The starting design was a 63-residue minibinder, two helices joined by a loop, set against a low molecular weight phosphatase family protein from Kiloniella.

Target: MAQKPVHVLFLSTANSARSLIAETLLRDFGGGRVRTFSAGTQPDGQMLPLVEEFLEAKGYDTAGLFSKTHKLFMEDGAPDIDLVISISAPDENEPVLGPLGALRVHWQMPSIHALKASSDQKRFIKIIYKQLEDSICQALQPSWDGLSARDVQRLFEQVGPVTQQGNKLDNEFVPERYFGDFTGTELALA

Starting binder: MTEKEKKIKEYEELLKILAKAYFEVYDKEQTKKFSKEIKEFFKKAKELMRIVFMKIVKLKEEL

Predicted starting complex, target first:
Amino acid sequence: MAQKPVHVLFLSTANSARSLIAETLLRDFGGGRVRTFSAGTQPDGQMLPLVEEFLEAKGYDTAGLFSKTHKLFMEDGAPDIDLVISISAPDENEPVLGPLGALRVHWQMPSIHALKASSDQKRFIKIIYKQLEDSICQALQPSWDGLSARDVQRLFEQVGPVTQQGNKLDNEFVPERYFGDFTGTELALA
Amino acid sequence: MTEKEKKIKEYEELLKILAKAYFEVYDKEQTKKFSKEIKEFFKKAKELMRIVFMKIVKLKEEL
């Protein structure tokens, strides 16, 4: 018999790319172990169309995904959250949800909003998706039977980018502006 | 309380009502493939919430 699902909130600044991709991945790969949500501290109000297009091309259902304010999770009737995974770049303020009893994890990941060209954004989305996919699959690899919320917190801490030495890609991904000289093509396959 | 502040509060209450309905369905339905009816609900609900949220943002910018 499955135990009560862990309610996870992915929290970023804009809630238009990173947190929505993470929500999608954990929702679909986690099954009955989790209930997933996302929010932003300064939401754009819209998922980036390139992110929606990417996720749909991968076969994910994007119908329930949208950019929304974190304040909705502090209201009566909001889902109770067990674990907040905040996602921010080093040059962003770390997103903080208001007073909650939730456990916290921080993942360091660059923001798509530093990129203006759509070809750079498409490559960025692929890289971030792969990073998140790897981290989330690793957190889900062990059985969660008998684990407390604190144990689950530790799983997510161990697999995500927690410092500048975390889930970095090779040299081309860590330029001064994150992505250096991309060819401009939409998917320079690794 | 000014007229703009009153309207902001009204939109914030509406957003909370919409979000509550949205979260109840999304929490319940996310463990399985969404039906056509659920997808239609999400499409309408998130568009309404986006509109209400943007109205709040614009009114706050005017204060």

Every structure and outcome here was computed, not measured, so effects on binding are predictions.

On the binder's first helix, F23 lay against target F37, K68, L72, F73 and P79, while Y26 hydrogen-bonded to target E23. The loop reached target R35, T36 and D61, and the second helix ran along the target's 61–66 loop. Each candidate carried two binder swaps and was compared with the reference, the best design so far.

## Candidate 1

F42Y + R50Q was inferior to the starting design by the score. On the second helix, Y42 covered target A63 and G64 as phenylalanine had, and Q50 turned a marginal contact with target G45 into a backbone hydrogen bond. These contacts did not explain the decline.

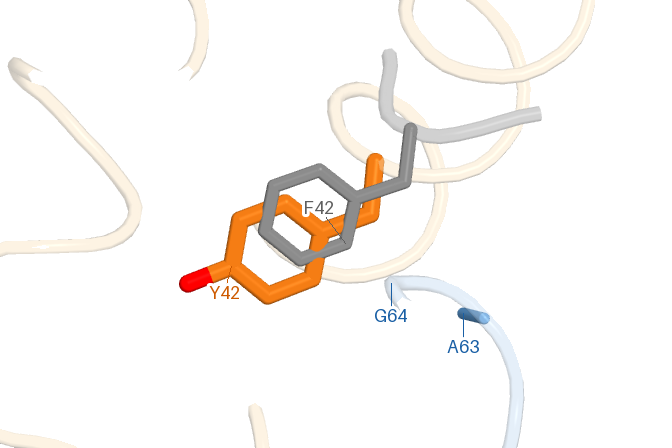
F42Y is shown beside target A63 and G64, with the old side chain gray, the new one orange and target residues blue. Dashes in these pictures mark polar contacts in a single prediction; a bond that most other predictions lack is treated as absent in the text.

## Candidate 2

Q30L + F34Y scored as far inferior. Both swaps lay in the loop, where Q30 had hydrogen-bonded to target T36 and F34 had rested on target D61. Leucine cannot make side-chain hydrogen bonds, a plausible cost, but the model found no reliable placement for this binder.

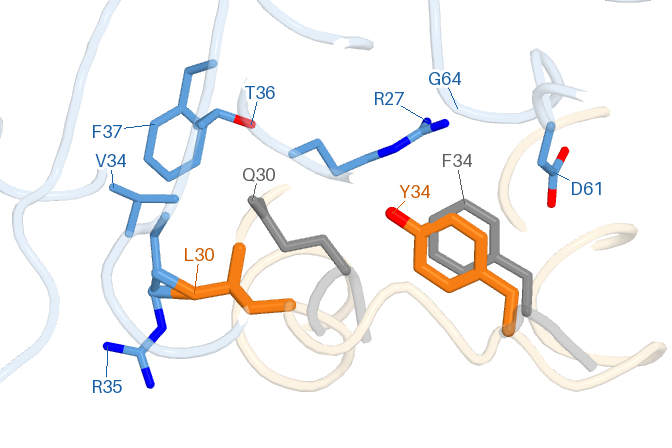
Q30L and F34Y appear with target R27, R35, T36 and D61.

## Candidate 3

With K16R + Y26R, the score marked a far inferior design. K16 had formed a salt bridge with target E75, and Y26 had touched target E23, F37 and G64. Arginine preserved the charge at 16 but removed the ring at 26, perhaps the greater disruption. The new pose was too uncertain to interpret.

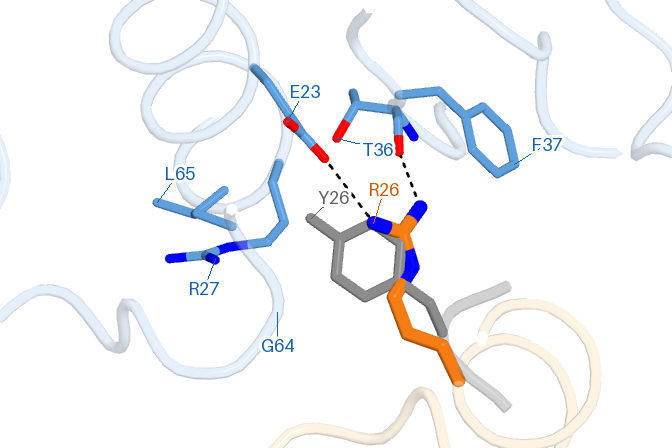
Y26R is drawn with target E23, F37 and G64.

## Candidate 4

K32P + K39R was superior by the score and became the reference. Loop residue K32 had lacked a steady partner, whereas P32 rested on target D28. R39 kept lysine's salt bridge to target D61 and added packing against it. Hydrogen bonds also appeared from binder D27 to target H7 and from the binder's F34 backbone to D61. Proline may have steadied the loop, though either swap could have been responsible.

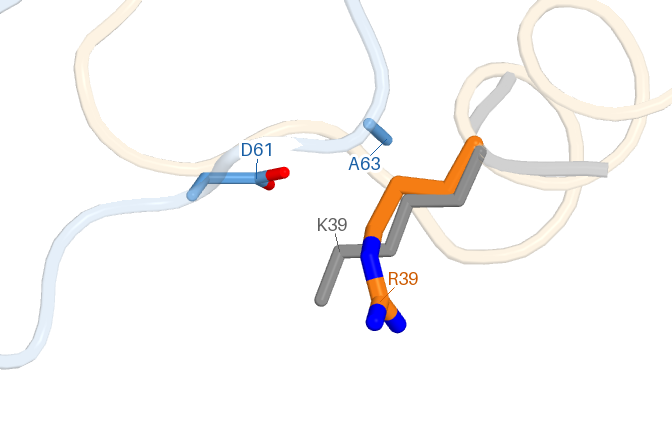
K39R is shown near target D61 and A63.

## Candidate 5

The score rated D27K + F42L superior, so both swaps joined P32 and R39 in the new reference. At the end of the first helix, K27 gave up aspartate's salt bridge to target R35 and hydrogen bond to H7, keeping the backbone bond to R35 and contact with F37. L42 still covered target A63 and G64, and binder K43 now reached A63. The smaller leucine may have let the second helix settle, but the contacts gave no clear explanation.

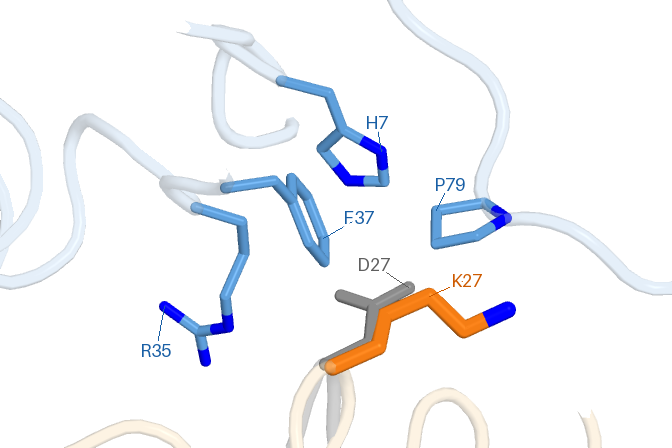
D27K appears among target H7, R35, F37 and P79.

## Candidate 6

M49I + M54Y came out about level, and the reference stood. On the second helix, I49 took over methionine's contact with target F66. Y54 bonded to the backbone of target D44 and lay against G45, where methionine had only grazed D44. The added contacts brought no net predicted gain.

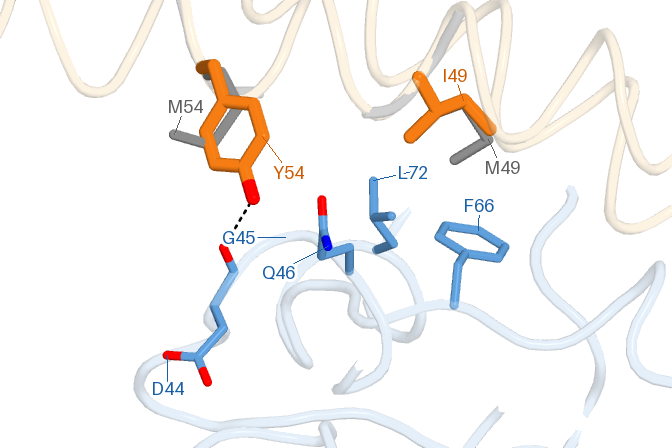
M49I and M54Y are drawn with target D44, G45 and F66.

## Candidate 7

F34H + K43E proved far inferior by the score. H34 added a hydrogen bond to target D61, and E43 one to the target's G64 backbone. However, binder Y26 and L42 lost contact with G64, and binder K46 lost its bond to the target's A63 backbone. The new polar contacts may have come at the expense of the surrounding fit.

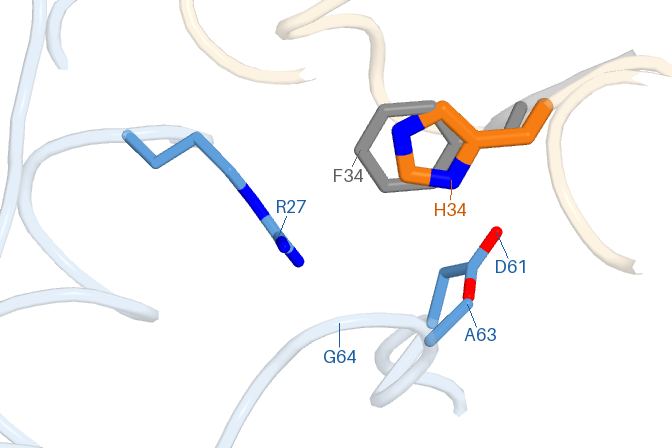
F34H is shown with target R27, D61, A63 and G64.

## Candidate 8

By the score, F34I + L42M was inferior. I34 hardly reached target D61, losing phenylalanine's packing and backbone bond, and binder P32 left target D28. M42 retained leucine's contacts. A branched side chain at 34 may have supported the loop less well than the flat ring.

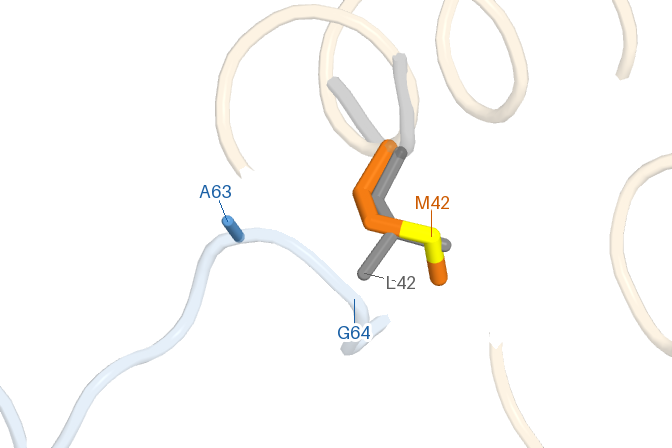
L42M appears beside target A63 and G64.

## Candidate 9

P32V + L42F gave a far inferior score. V32 only brushed target D28, where proline had packed. The restored F42 still covered target A63 and G64, but binder K43 and K46 stopped packing against A63. A looser loop or a bulkier residue under the second helix could each have contributed.

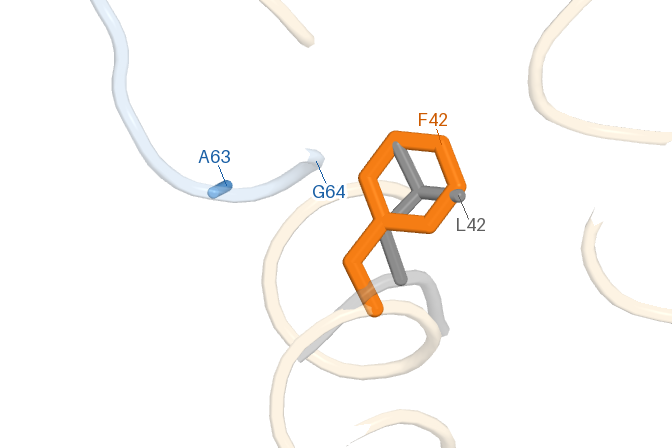
L42F is drawn against target A63 and G64.

## Candidate 10

F23E + F34L was rated far inferior. F23 had occupied the largely nonpolar patch of target F37, F73 and P79, where burying a carboxylate would probably be costly. The ring that had rested on target D61 was also gone. No dependable pose emerged to show the new contacts.

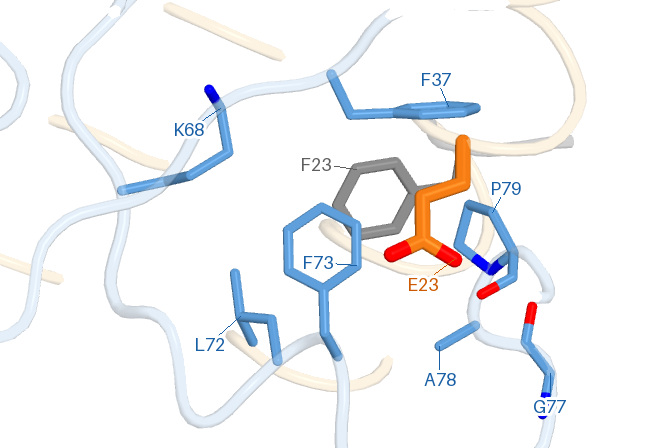
F23E is shown near target F37, L72, F73 and P79, with the variant laid onto the earlier design's pose.

## Candidate 11

For Y26T + M49Y, the score was inferior. T26 lost tyrosine's hydrogen bond to target E23 and its packing on F37 and G64, probably because it was too short. Binder K27 also let go of target R35 and F37. Y49 kept the contact with target F66 and added K68, but the gains did not compensate.

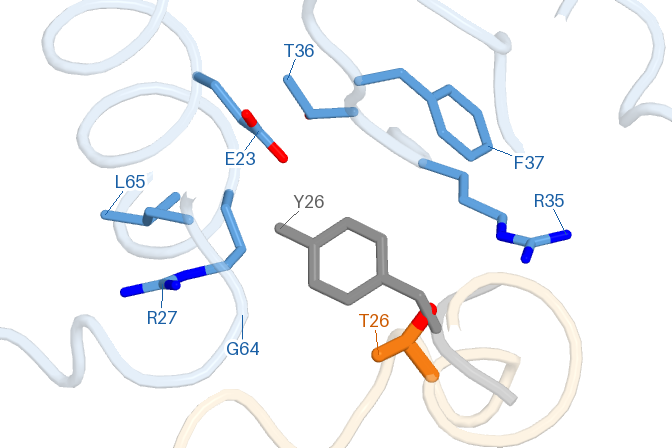
Y26T appears with target E23, R35, F37 and G64.

## Candidate 12

The score placed F23M + K27P as far inferior. M23 held target F73 and P79 but lost F37 and K68. P27 kept lysine's contacts and added target P79. Methionine may have filled the patch poorly, and proline, lacking a backbone NH, may have strained the helix end.

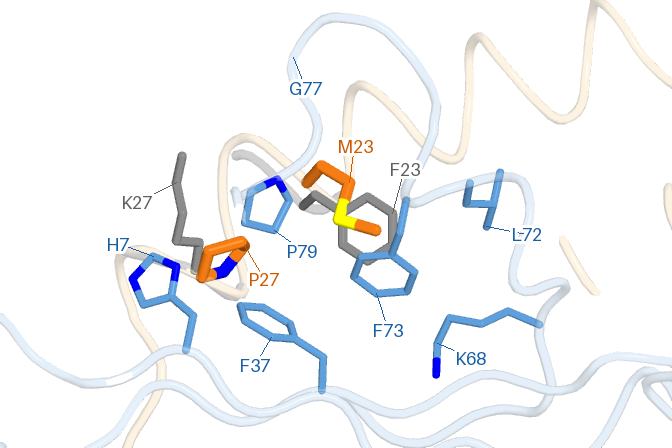
F23M and K27P are drawn among target F37, K68, F73 and P79.

## Candidate 13

Q30S + K43R was far inferior on the score. S30 lost glutamine's hydrogen bonds to target T36 and scarcely met R27 and R35, while R43 touched target A63 as lysine had. Since both serine and leucine lost out at 30, the position seemed to need reach as well as polarity.

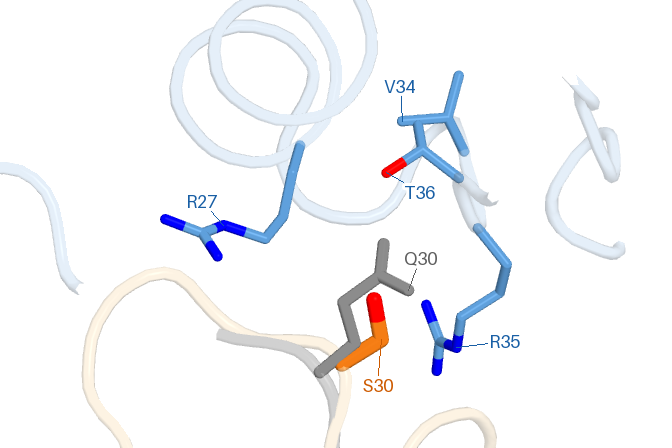
Q30S is shown beside target R27, R35 and T36.

## Candidate 14

A far inferior score followed P32Y + R39A. Despite its size, Y32 made only glancing contact with target D28, where proline had rested. A39 lost arginine's salt bridge to target D61 and most of its contact with A63. Either loss could have loosened the binder's hold around the loop.

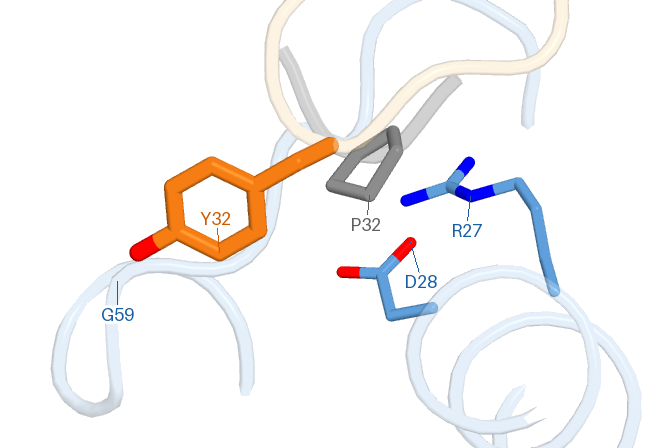
P32Y appears near target R27, D28 and G59.

## Candidate 15

F23M + L42M also ranked far inferior by the score. This time M23 kept target F37, F73 and P79, losing only K68. M42 lost target G64, and binder K43 left A63, although binder K20 gained a salt bridge to target E75. Flexible methionines may have fitted these surfaces less snugly.

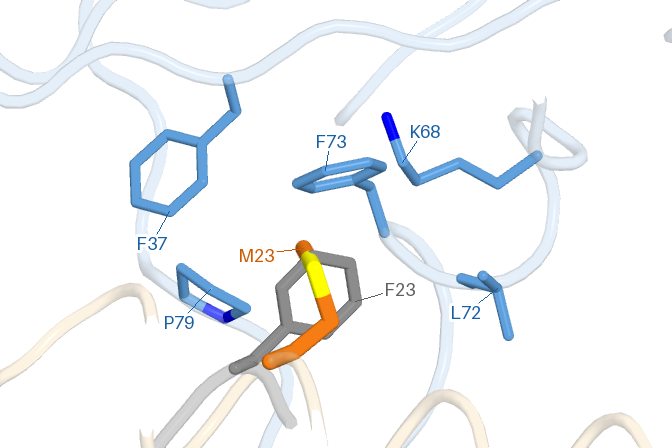
F23M is drawn with target F37, K68, F73 and P79.

## Candidate 16

F23Y + F53K was scored far inferior to the reference. Y23 bonded to the target's L72 backbone and touched L72 and F73, but lost F37, K68 and P79. Binder K16 lost its salt bridge to target E75, while K20 gained one, suggesting that the hydroxyl had shifted the first helix. On the second helix, K53 traded packing on target P43 and G45 for a bond to the D44 backbone.

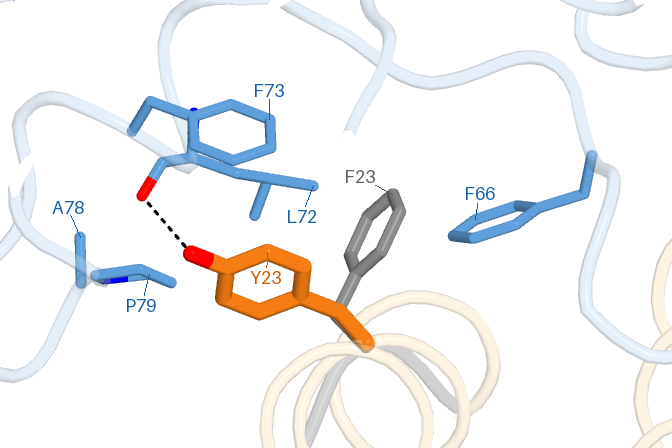
F23Y is shown near target L72, F73 and P79, with the old binder laid onto the new pose.

## What the target wants

Candidate 5 was the best overall. Carrying D27K + K32P + F42L + K39R, it was far superior to the start by the score and had a confidently predicted interface.

Final binder: MTEKEKKIKEYEELLKILAKAYFEVYKKEQTPKFSKEIREFLKKAKELMRIVFMKIVKLKEEL

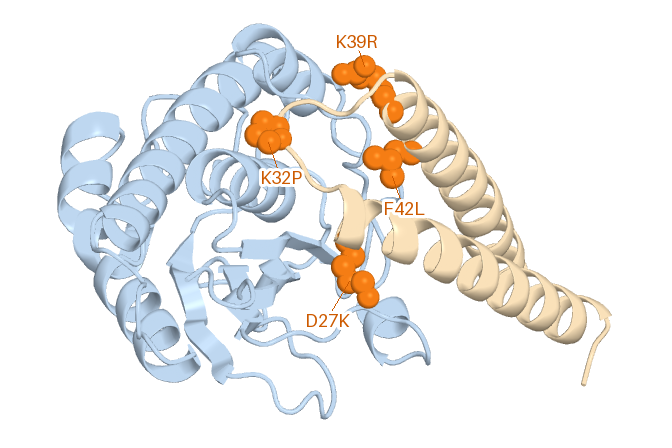
The final complex shows the target in pale blue and the binder in pale orange, with side chains that differ from the start as orange spheres.

Because swaps came in pairs, preferences at single positions remained inferences. On the binder's first helix, the predictions favored phenylalanine at 23 for the nonpolar patch around target F37, F73 and P79, and tyrosine at 26 to combine packing with a bond to target E23. Lysine served at 27 without a salt bridge. In the loop, they favored glutamine at 30 to reach target T36, rigid proline at 32 beside D28, and phenylalanine at 34 against D61.

On the second helix, they favored a long positive side chain at 39 for target D61 and a compact leucine at 42 over A63 and G64. Binder K46, which bonded to the backbone of target T62, A63 and L65, was never varied. Positions 49 and 54 appeared more tolerant.

The predictions argued against charge, a hydroxyl or a flexible chain at 23, against shortening 26, 30 or 39, and against replacing P32 or F34. Extra hydrogen bonds were no reliable guide to improvement, especially when existing packing was lost.